Biochemist: The target is a bacterial N-acetyltransferase: MRMRKPPPLTSDSMSNPSSGHPVVLNEDKRRFEANVDGSLAVAEFIKTKDKLILTHTEVPPALSGKGIASLLAKTALQYARSSGLRVMPLCPFMAGYMARHPEWESLLVPGINVA

The starting nanobody, numbered sequentially along its chain, is: EVQLVESGGGLVQPGGSLTLSCAASGSTSSIYVNAWYRQAPGKKRELVAGIDNDGGTVYMDSVKGRFTISRDNAKNSVYLQMNSLRAEDTAVYYCTAIALVSSSGLPREYWGQGTLVTVSS

Predicted complex (target, then binder):
Amino acid sequence: MRMRKPPPLTSDSMSNPSSGHPVVLNEDKRRFEANVDGSLAVAEFIKTKDKLILTHTEVPPALSGKGIASLLAKTALQYARSSGLRVMPLCPFMAGYMARHPEWESLLVPGINVA
Amino acid sequence: EVQLVESGGGLVQPGGSLTLSCAASGSTSSIYVNAWYRQAPGKKRELVAGIDNDGGTVYMDSVKGRFTISRDNAKNSVYLQMNSLRAEDTAVYYCTAIALVSSSGLPREYWGQGTLVTVSS
Repeated sequence: MRMRKPPPLTSDSMSNPSSGHPVVLNEDKRRFEANVDGSLAVAEFIKTKDKLILTHTEVPPALSGKGIASLLAKTALQYARSSGLRVMPLCPFMAGYMARHPEWESLLVPGINVA
Repeated sequence: EVQLVESGGGLVQPGGSLTLSCAASGSTSSIYVNAWYRQAPGKKRELVAGIDNDGGTVYMDSVKGRFTISRDNAKNSVYLQMNSLRAEDTAVYYCTAIALVSSSGLPREYWGQGTLVTVSS
């Protein structure tokens, strides 16, 4: 399963558009992966019947500052929304991402704070 | 605010069985997920199994059908039944819990000290 990139016609895209590198769900390793020029960034999770718990995010130093962690976060949250899962952002980066992007707040497991 | 104590590790032959136990104390009513991780020498830790507060479970593929996670809420205990053990199951097994910190409402992951499982002929 791969998505290259959608073509934007009316770009309301970010001031720093993400790379064209897809994020892949690795079910066997319970993580989202972005492979950028041989370097692997990951967002690890525990998925239960109704929850996606985002436990650890790791971006190699070579990929720092390229928006890769945010790409992983957005993909994980889109996956949770489409899968009917509530999200627990245990990883500090993911919690911070959700705090900065309140459009995702309704996905939070009830009673959980971010940041 | 959550303390976890594992027990039940040991030496077992291939094909054998072990039951790991994890006793939780402290603020256990705020636990959302219990899990078992393992770490073999020189390897990164990996999720083995998890169980949420609704009883939903998850297993890594290589242990499905061999391992069973369960929880006894009356005893505040989580178990990992390990059957048909193989050499590659040799690792330190860690019990974890994800719970809310009462003062902030932020989720936190708590870890036990680990229990060694060695599968060797």

Structural biologist: All structures and outcomes here are computed predictions, not measurements.

Biochemist: What does V33I+G105Y+P107Y do to the binder?

Structural biologist: V33 rests on target I53, G105 pairs backbones with target N113, and P107 lies against target M88, L90 and I112. The variant is a far poorer predicted binder than the start, our reference. It has no reliable pose, and no single substitution can be blamed.

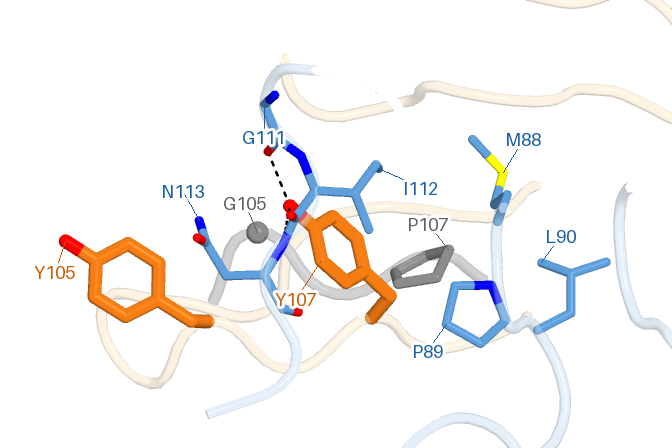
P107Y and G105Y near target M88, L90, I112 and N113, with old side chains gray, new ones orange and target residues blue. In every panel, a dashed line is a polar contact in that particular model; some don't hold up in repeat predictions, and the text doesn't count them.

Biochemist: And L106H+P107W?

Structural biologist: L106 covers target N113, V114 and A115, and P107 sits on the target's M88, L90 and I112 patch. This is a poorer predicted binder. Tryptophan keeps that patch, but histidine only grazes N113. Binder E109 gains a hydrogen bond to target H56, while binder Y32 loses target V109 and P110. Thinner nonpolar packing may be the cost.

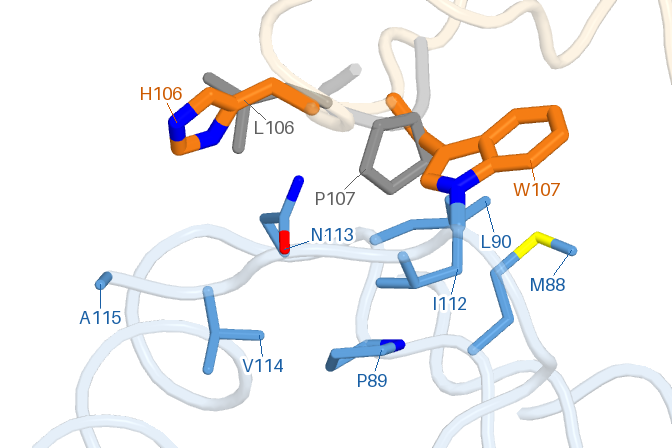
L106H+P107W beside target M88, L90 and I112 through A115.

Biochemist: What about A35Y+D54V+P107L?

Structural biologist: A35 brushes target I46, D54 forms a salt bridge with target K51 near D50, and P107 occupies the nonpolar patch. The result is a much poorer predicted binder, with no dependable pose. Crowding by tyrosine or the missing salt bridge could contribute.

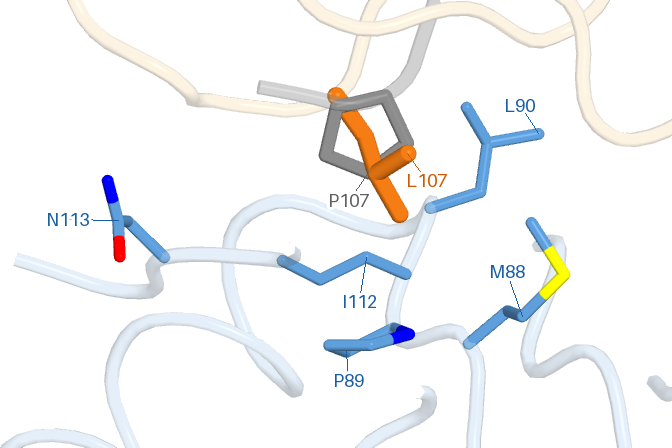
P107L with target M88, P89, L90 and I112.

Biochemist: How does Y32N+G56I fare?

Structural biologist: Y32 leans on target M88 and V109 and hydrogen-bonds to the P110 backbone, while G56 hardly reaches target T48. The pair makes a far poorer predicted binder. Its placement is too uncertain to show why.

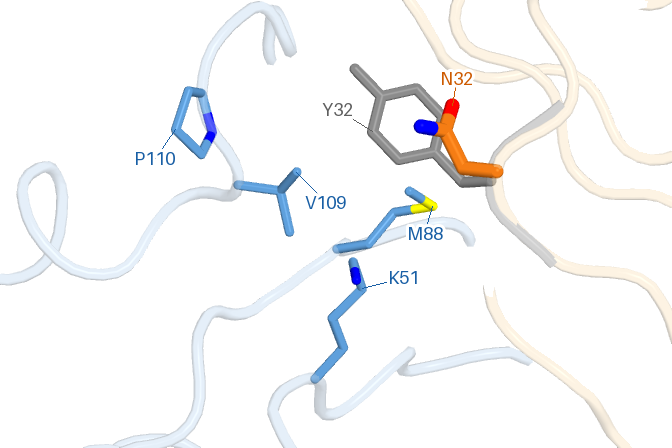
Y32N, overlaid on the reference pose, near target M88, V109 and P110.

Biochemist: And L106F alone?

Structural biologist: L106 lies along target N113, V114 and A115. The variant is a comparable predicted binder. Phenylalanine meets the same residues, suggesting that either hydrophobic side chain suits the target's tail.

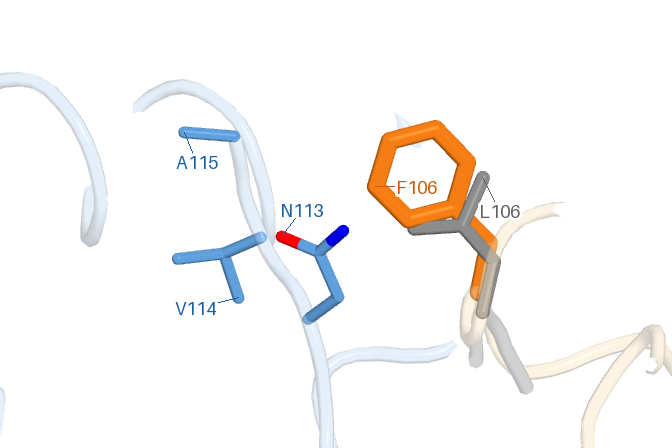
L106F beside target N113, V114 and A115.

Biochemist: What happens with Y32W+D52V+G105Y?

Structural biologist: Y32 contacts target M88, V109 and P110, and G105 bonds to target N113. D52 hydrogen-bonds to target T48 and pairs with K51's positive charge. This is a much poorer predicted binder, without a trustworthy pose. Valine cannot make aspartate's polar contacts, though the added bulk elsewhere may also matter.

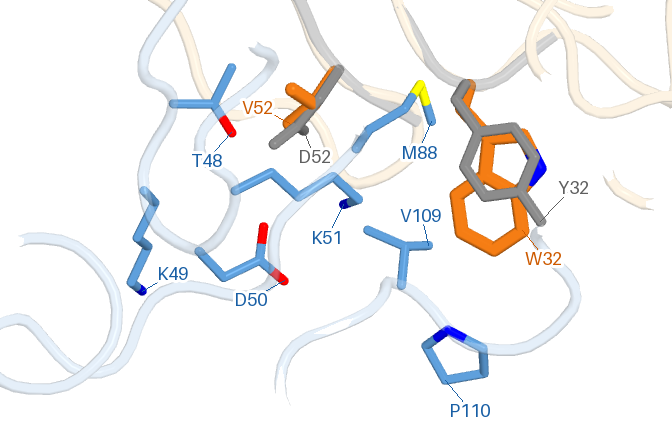
Y32W and D52V, overlaid on the reference pose, near target T48, K51, M88 and V109.

Biochemist: What of V33I by itself?

Structural biologist: V33 touches target I53. Predicted binding is essentially unchanged. Isoleucine keeps that contact, and binder Y32 picks up target K51. The first variant's loss therefore probably involves its tyrosines.

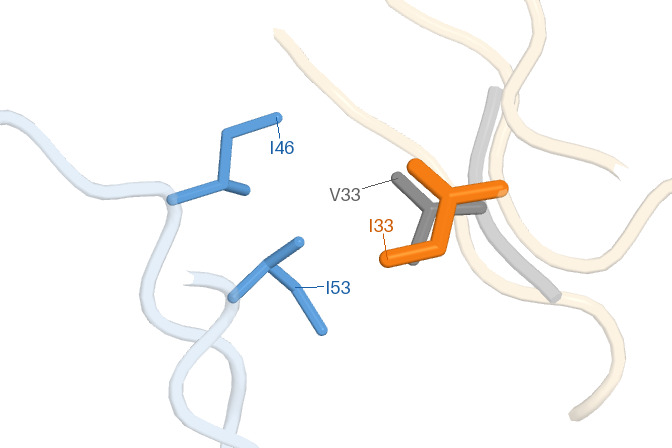
V33I beside target I46 and I53.

Biochemist: And D52H+G105T+R108F?

Structural biologist: D52 engages target T48 and K51, G105 holds the target N113 backbone, and R108 skims target L90. Again we have a far poorer predicted binder. No reliable pose emerges, so losing the aspartate's charge is only one possible cause.

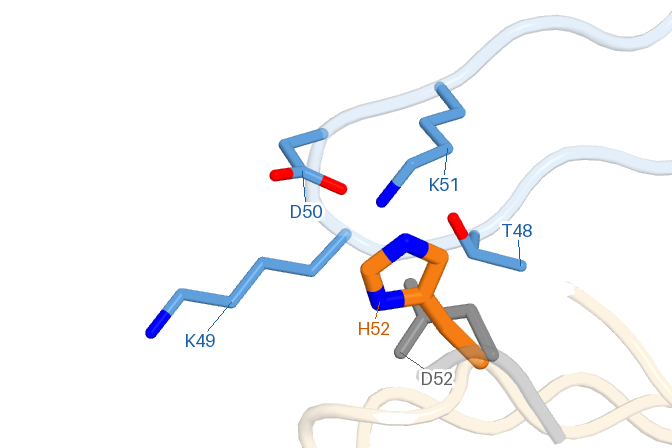
D52H, overlaid on the reference pose, near target T48 through K51.

Biochemist: What does Y32K do?

Structural biologist: Y32 sits against target M88, V109 and P110. The variant is about as good a predicted binder, so the start remains the reference. The pose shifts, and lysine lies on target L90 and I112. New packing on target I46, T55 and L90 may offset contacts lost at T48, I112 and N113.

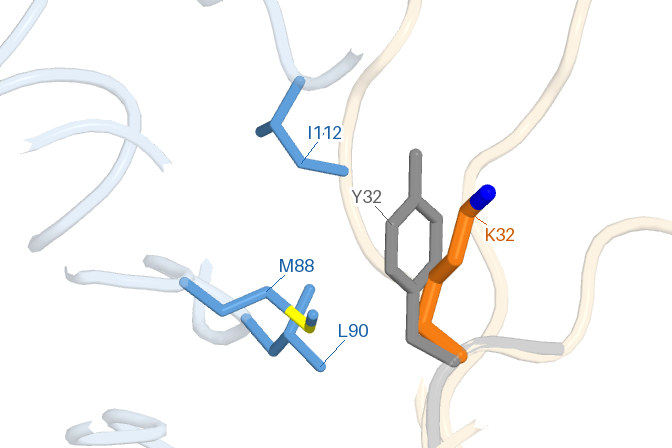
Y32K near target M88, L90 and I112, with the old binder laid onto the new pose.

Biochemist: How about G56Y?

Structural biologist: G56 scarcely meets target T48. This variant is a better predicted binder and becomes the reference. Tyrosine rests against target T48 and K49, covering surface that glycine cannot. That apparently outweighs the loss of binder D52's hydrogen bond and salt bridge. Binder Y32 also trades its bond to target P110 for packing on K51.

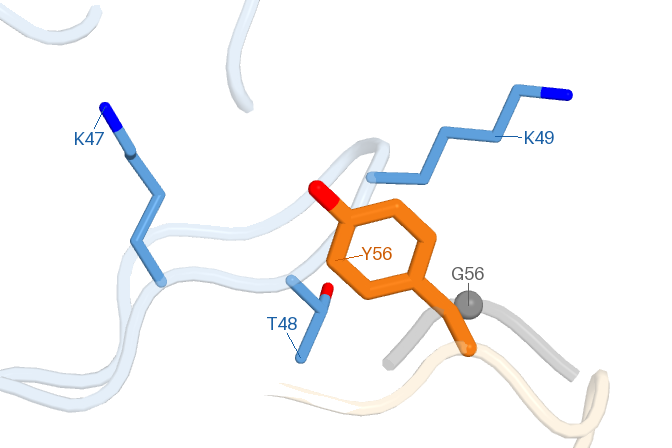
G56Y beside target K47, T48 and K49.

Biochemist: And Y56F+E109W?

Structural biologist: Y56 covers target T48 and K49, and E109 touches target L90. Together the substitutions give a poorer predicted binder. Both new rings keep those partners, and tryptophan adds target T55, so the contacts don't explain the decline.

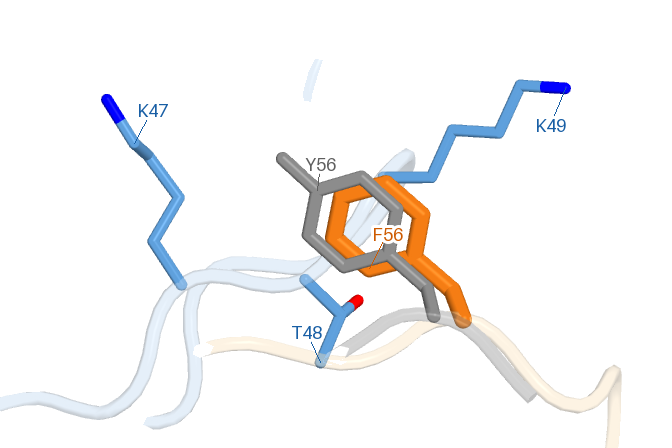
Y56F beside target K47, T48 and K49.

Biochemist: What comes of Y59E+L106S+E109L?

Structural biologist: Y59's backbone bonds to target R30, L106 lies on target N113 and V114, and E109 meets target L90. It is a poorer predicted binder than the reference. The R30 bond survives, but serine replaces packing with a hydrogen bond to the N113 backbone, and leucine hardly reaches L90. Reduced packing is a plausible cause, although binder P107 regains target I112.

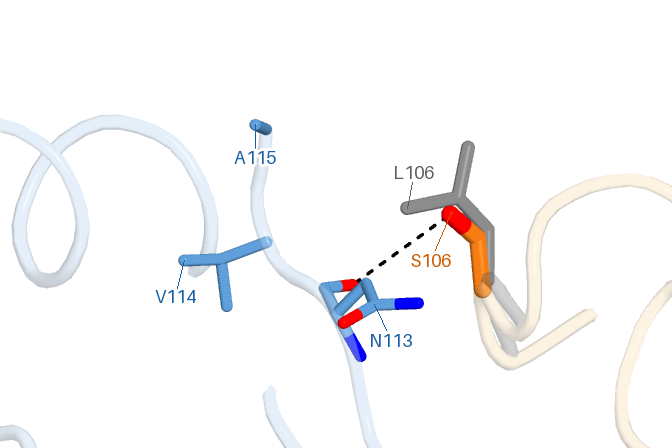
L106S beside target N113, V114 and A115.

Biochemist: What about Y56N+P107L?

Structural biologist: Y56 rests on target T48 and K49, and P107 on target M88 and L90. The outcome is a better predicted binder, and both substitutions enter the reference. Asparagine keeps K49 and hydrogen-bonds to target D50, while leucine spans target M88, P89, L90 and I112. Binder V33 also reaches M88, and binder D52 recovers its T48 bond. Fuller nonpolar coverage and the polar bonds may both help, but their shares can't be separated.

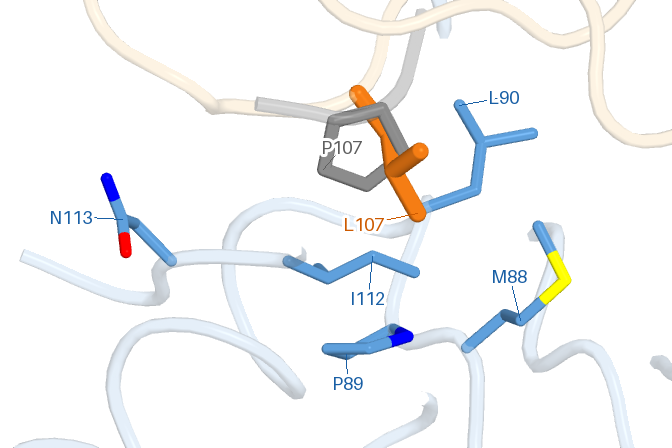
P107L among target M88, P89, L90 and I112.

Biochemist: And S104T+L106F+E109Q?

Structural biologist: S104's backbone bonds to target N113, L106 contacts target N113 and V114, and E109 touches target L90. This is a better predicted binder and the new reference. Those contacts persist, phenylalanine extends to target A115, and binder Y32 regains its bond to target P110. Broader coverage of the tail may help, but L106F alone makes little difference in the starting design, so credit belongs to the combination.

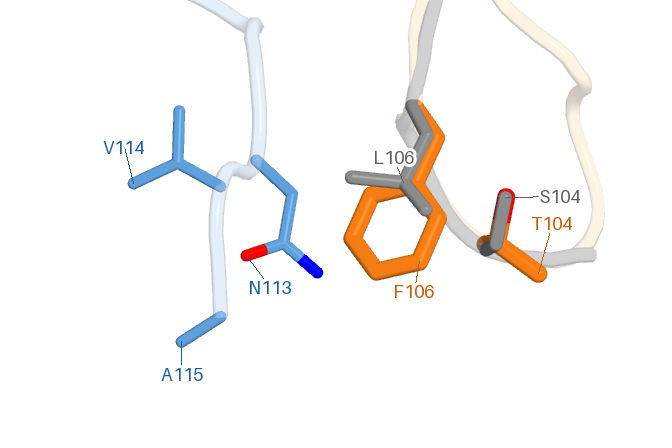
L106F and S104T beside target N113, V114 and A115.

Biochemist: How does G105R compare?

Structural biologist: G105 makes a backbone-to-backbone hydrogen bond with target N113. The variant is a similar predicted binder, and the reference stands. Arginine keeps that bond and adds one to the target G111 backbone, with no evident benefit.

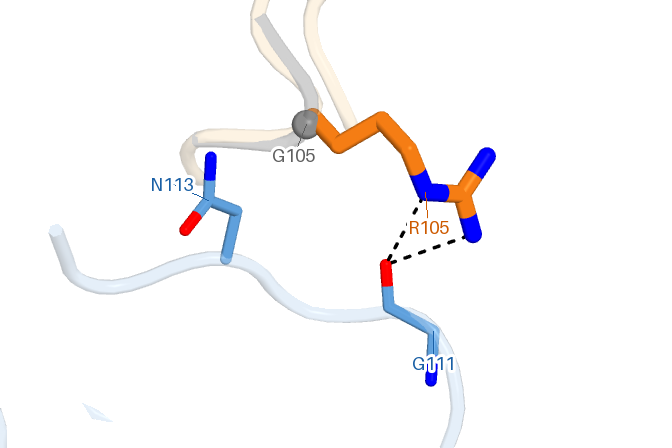
G105R beside target G111 and N113.

Biochemist: And D52W+V58Q?

Structural biologist: D52 bonds to target T48 and K51, while V58 lightly brushes target R30 and I46 through T48. This is a far poorer predicted binder. Tryptophan spreads across target I46, T48, K51, I53 and M88, and glutamine bonds to the target K47 backbone. However, binder V33 loses I53 and M88, and binder Y32 loses its bond to target P110. The large ring probably displaces its neighbours as well as removing the salt bridge.

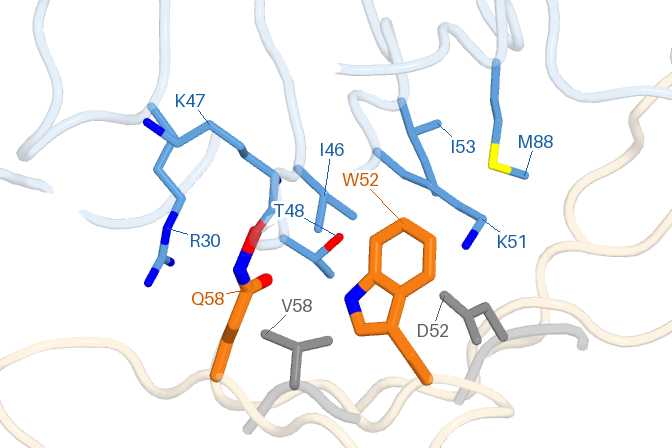
D52W+V58Q among target I46, K47, T48, K51, I53 and M88.

Biochemist: Which design is best overall?

Structural biologist: The one carrying G56N+S104T+L106F+P107L+E109Q, a far better predicted binder than the start, with a confidently modelled interface: EVQLVESGGGLVQPGGSLTLSCAASGSTSSIYVNAWYRQAPGKKRELVAGIDNDGNTVYMDSVKGRFTISRDNAKNSVYLQMNSLRAEDTAVYYCTAIALVSSTGFLRQYWGQGTLVTVSS

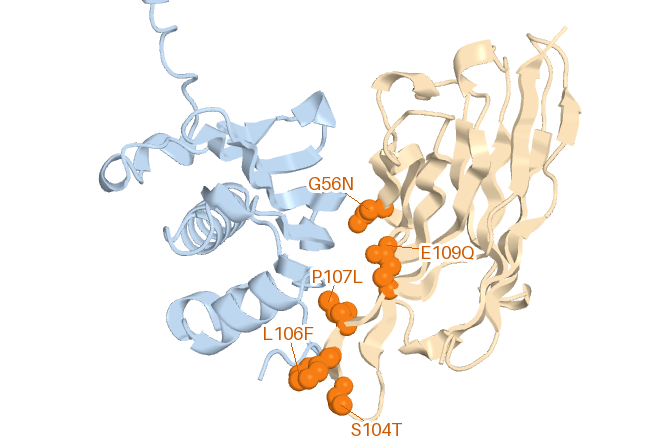
The final complex, with the target pale blue, the binder pale orange and side chains that differ from the start as orange spheres.

Biochemist: What does this target want from a binder?

Structural biologist: The predictions favor nonpolar packing from CDR3: leucine at 107 on target M88, P89, L90 and I112, supported by binder I98 and L100, and phenylalanine or leucine at 106 along the target's tail. Binder positions 104 and 105 hold target N113 through their backbones, leaving some freedom in side chain. In CDR1, valine or isoleucine at 33 suits target I53, and tyrosine at 32 fits M88 and V109, though lysine is tolerated.

In CDR2, they favor keeping aspartates at 52 and 54 near target K51, with asparagine or tyrosine at 56 reaching target K49. They discourage replacing those aspartates, putting serine or histidine at 106, or placing large aromatics at 107 or 109, although each of those warnings comes from substitutions made in combination.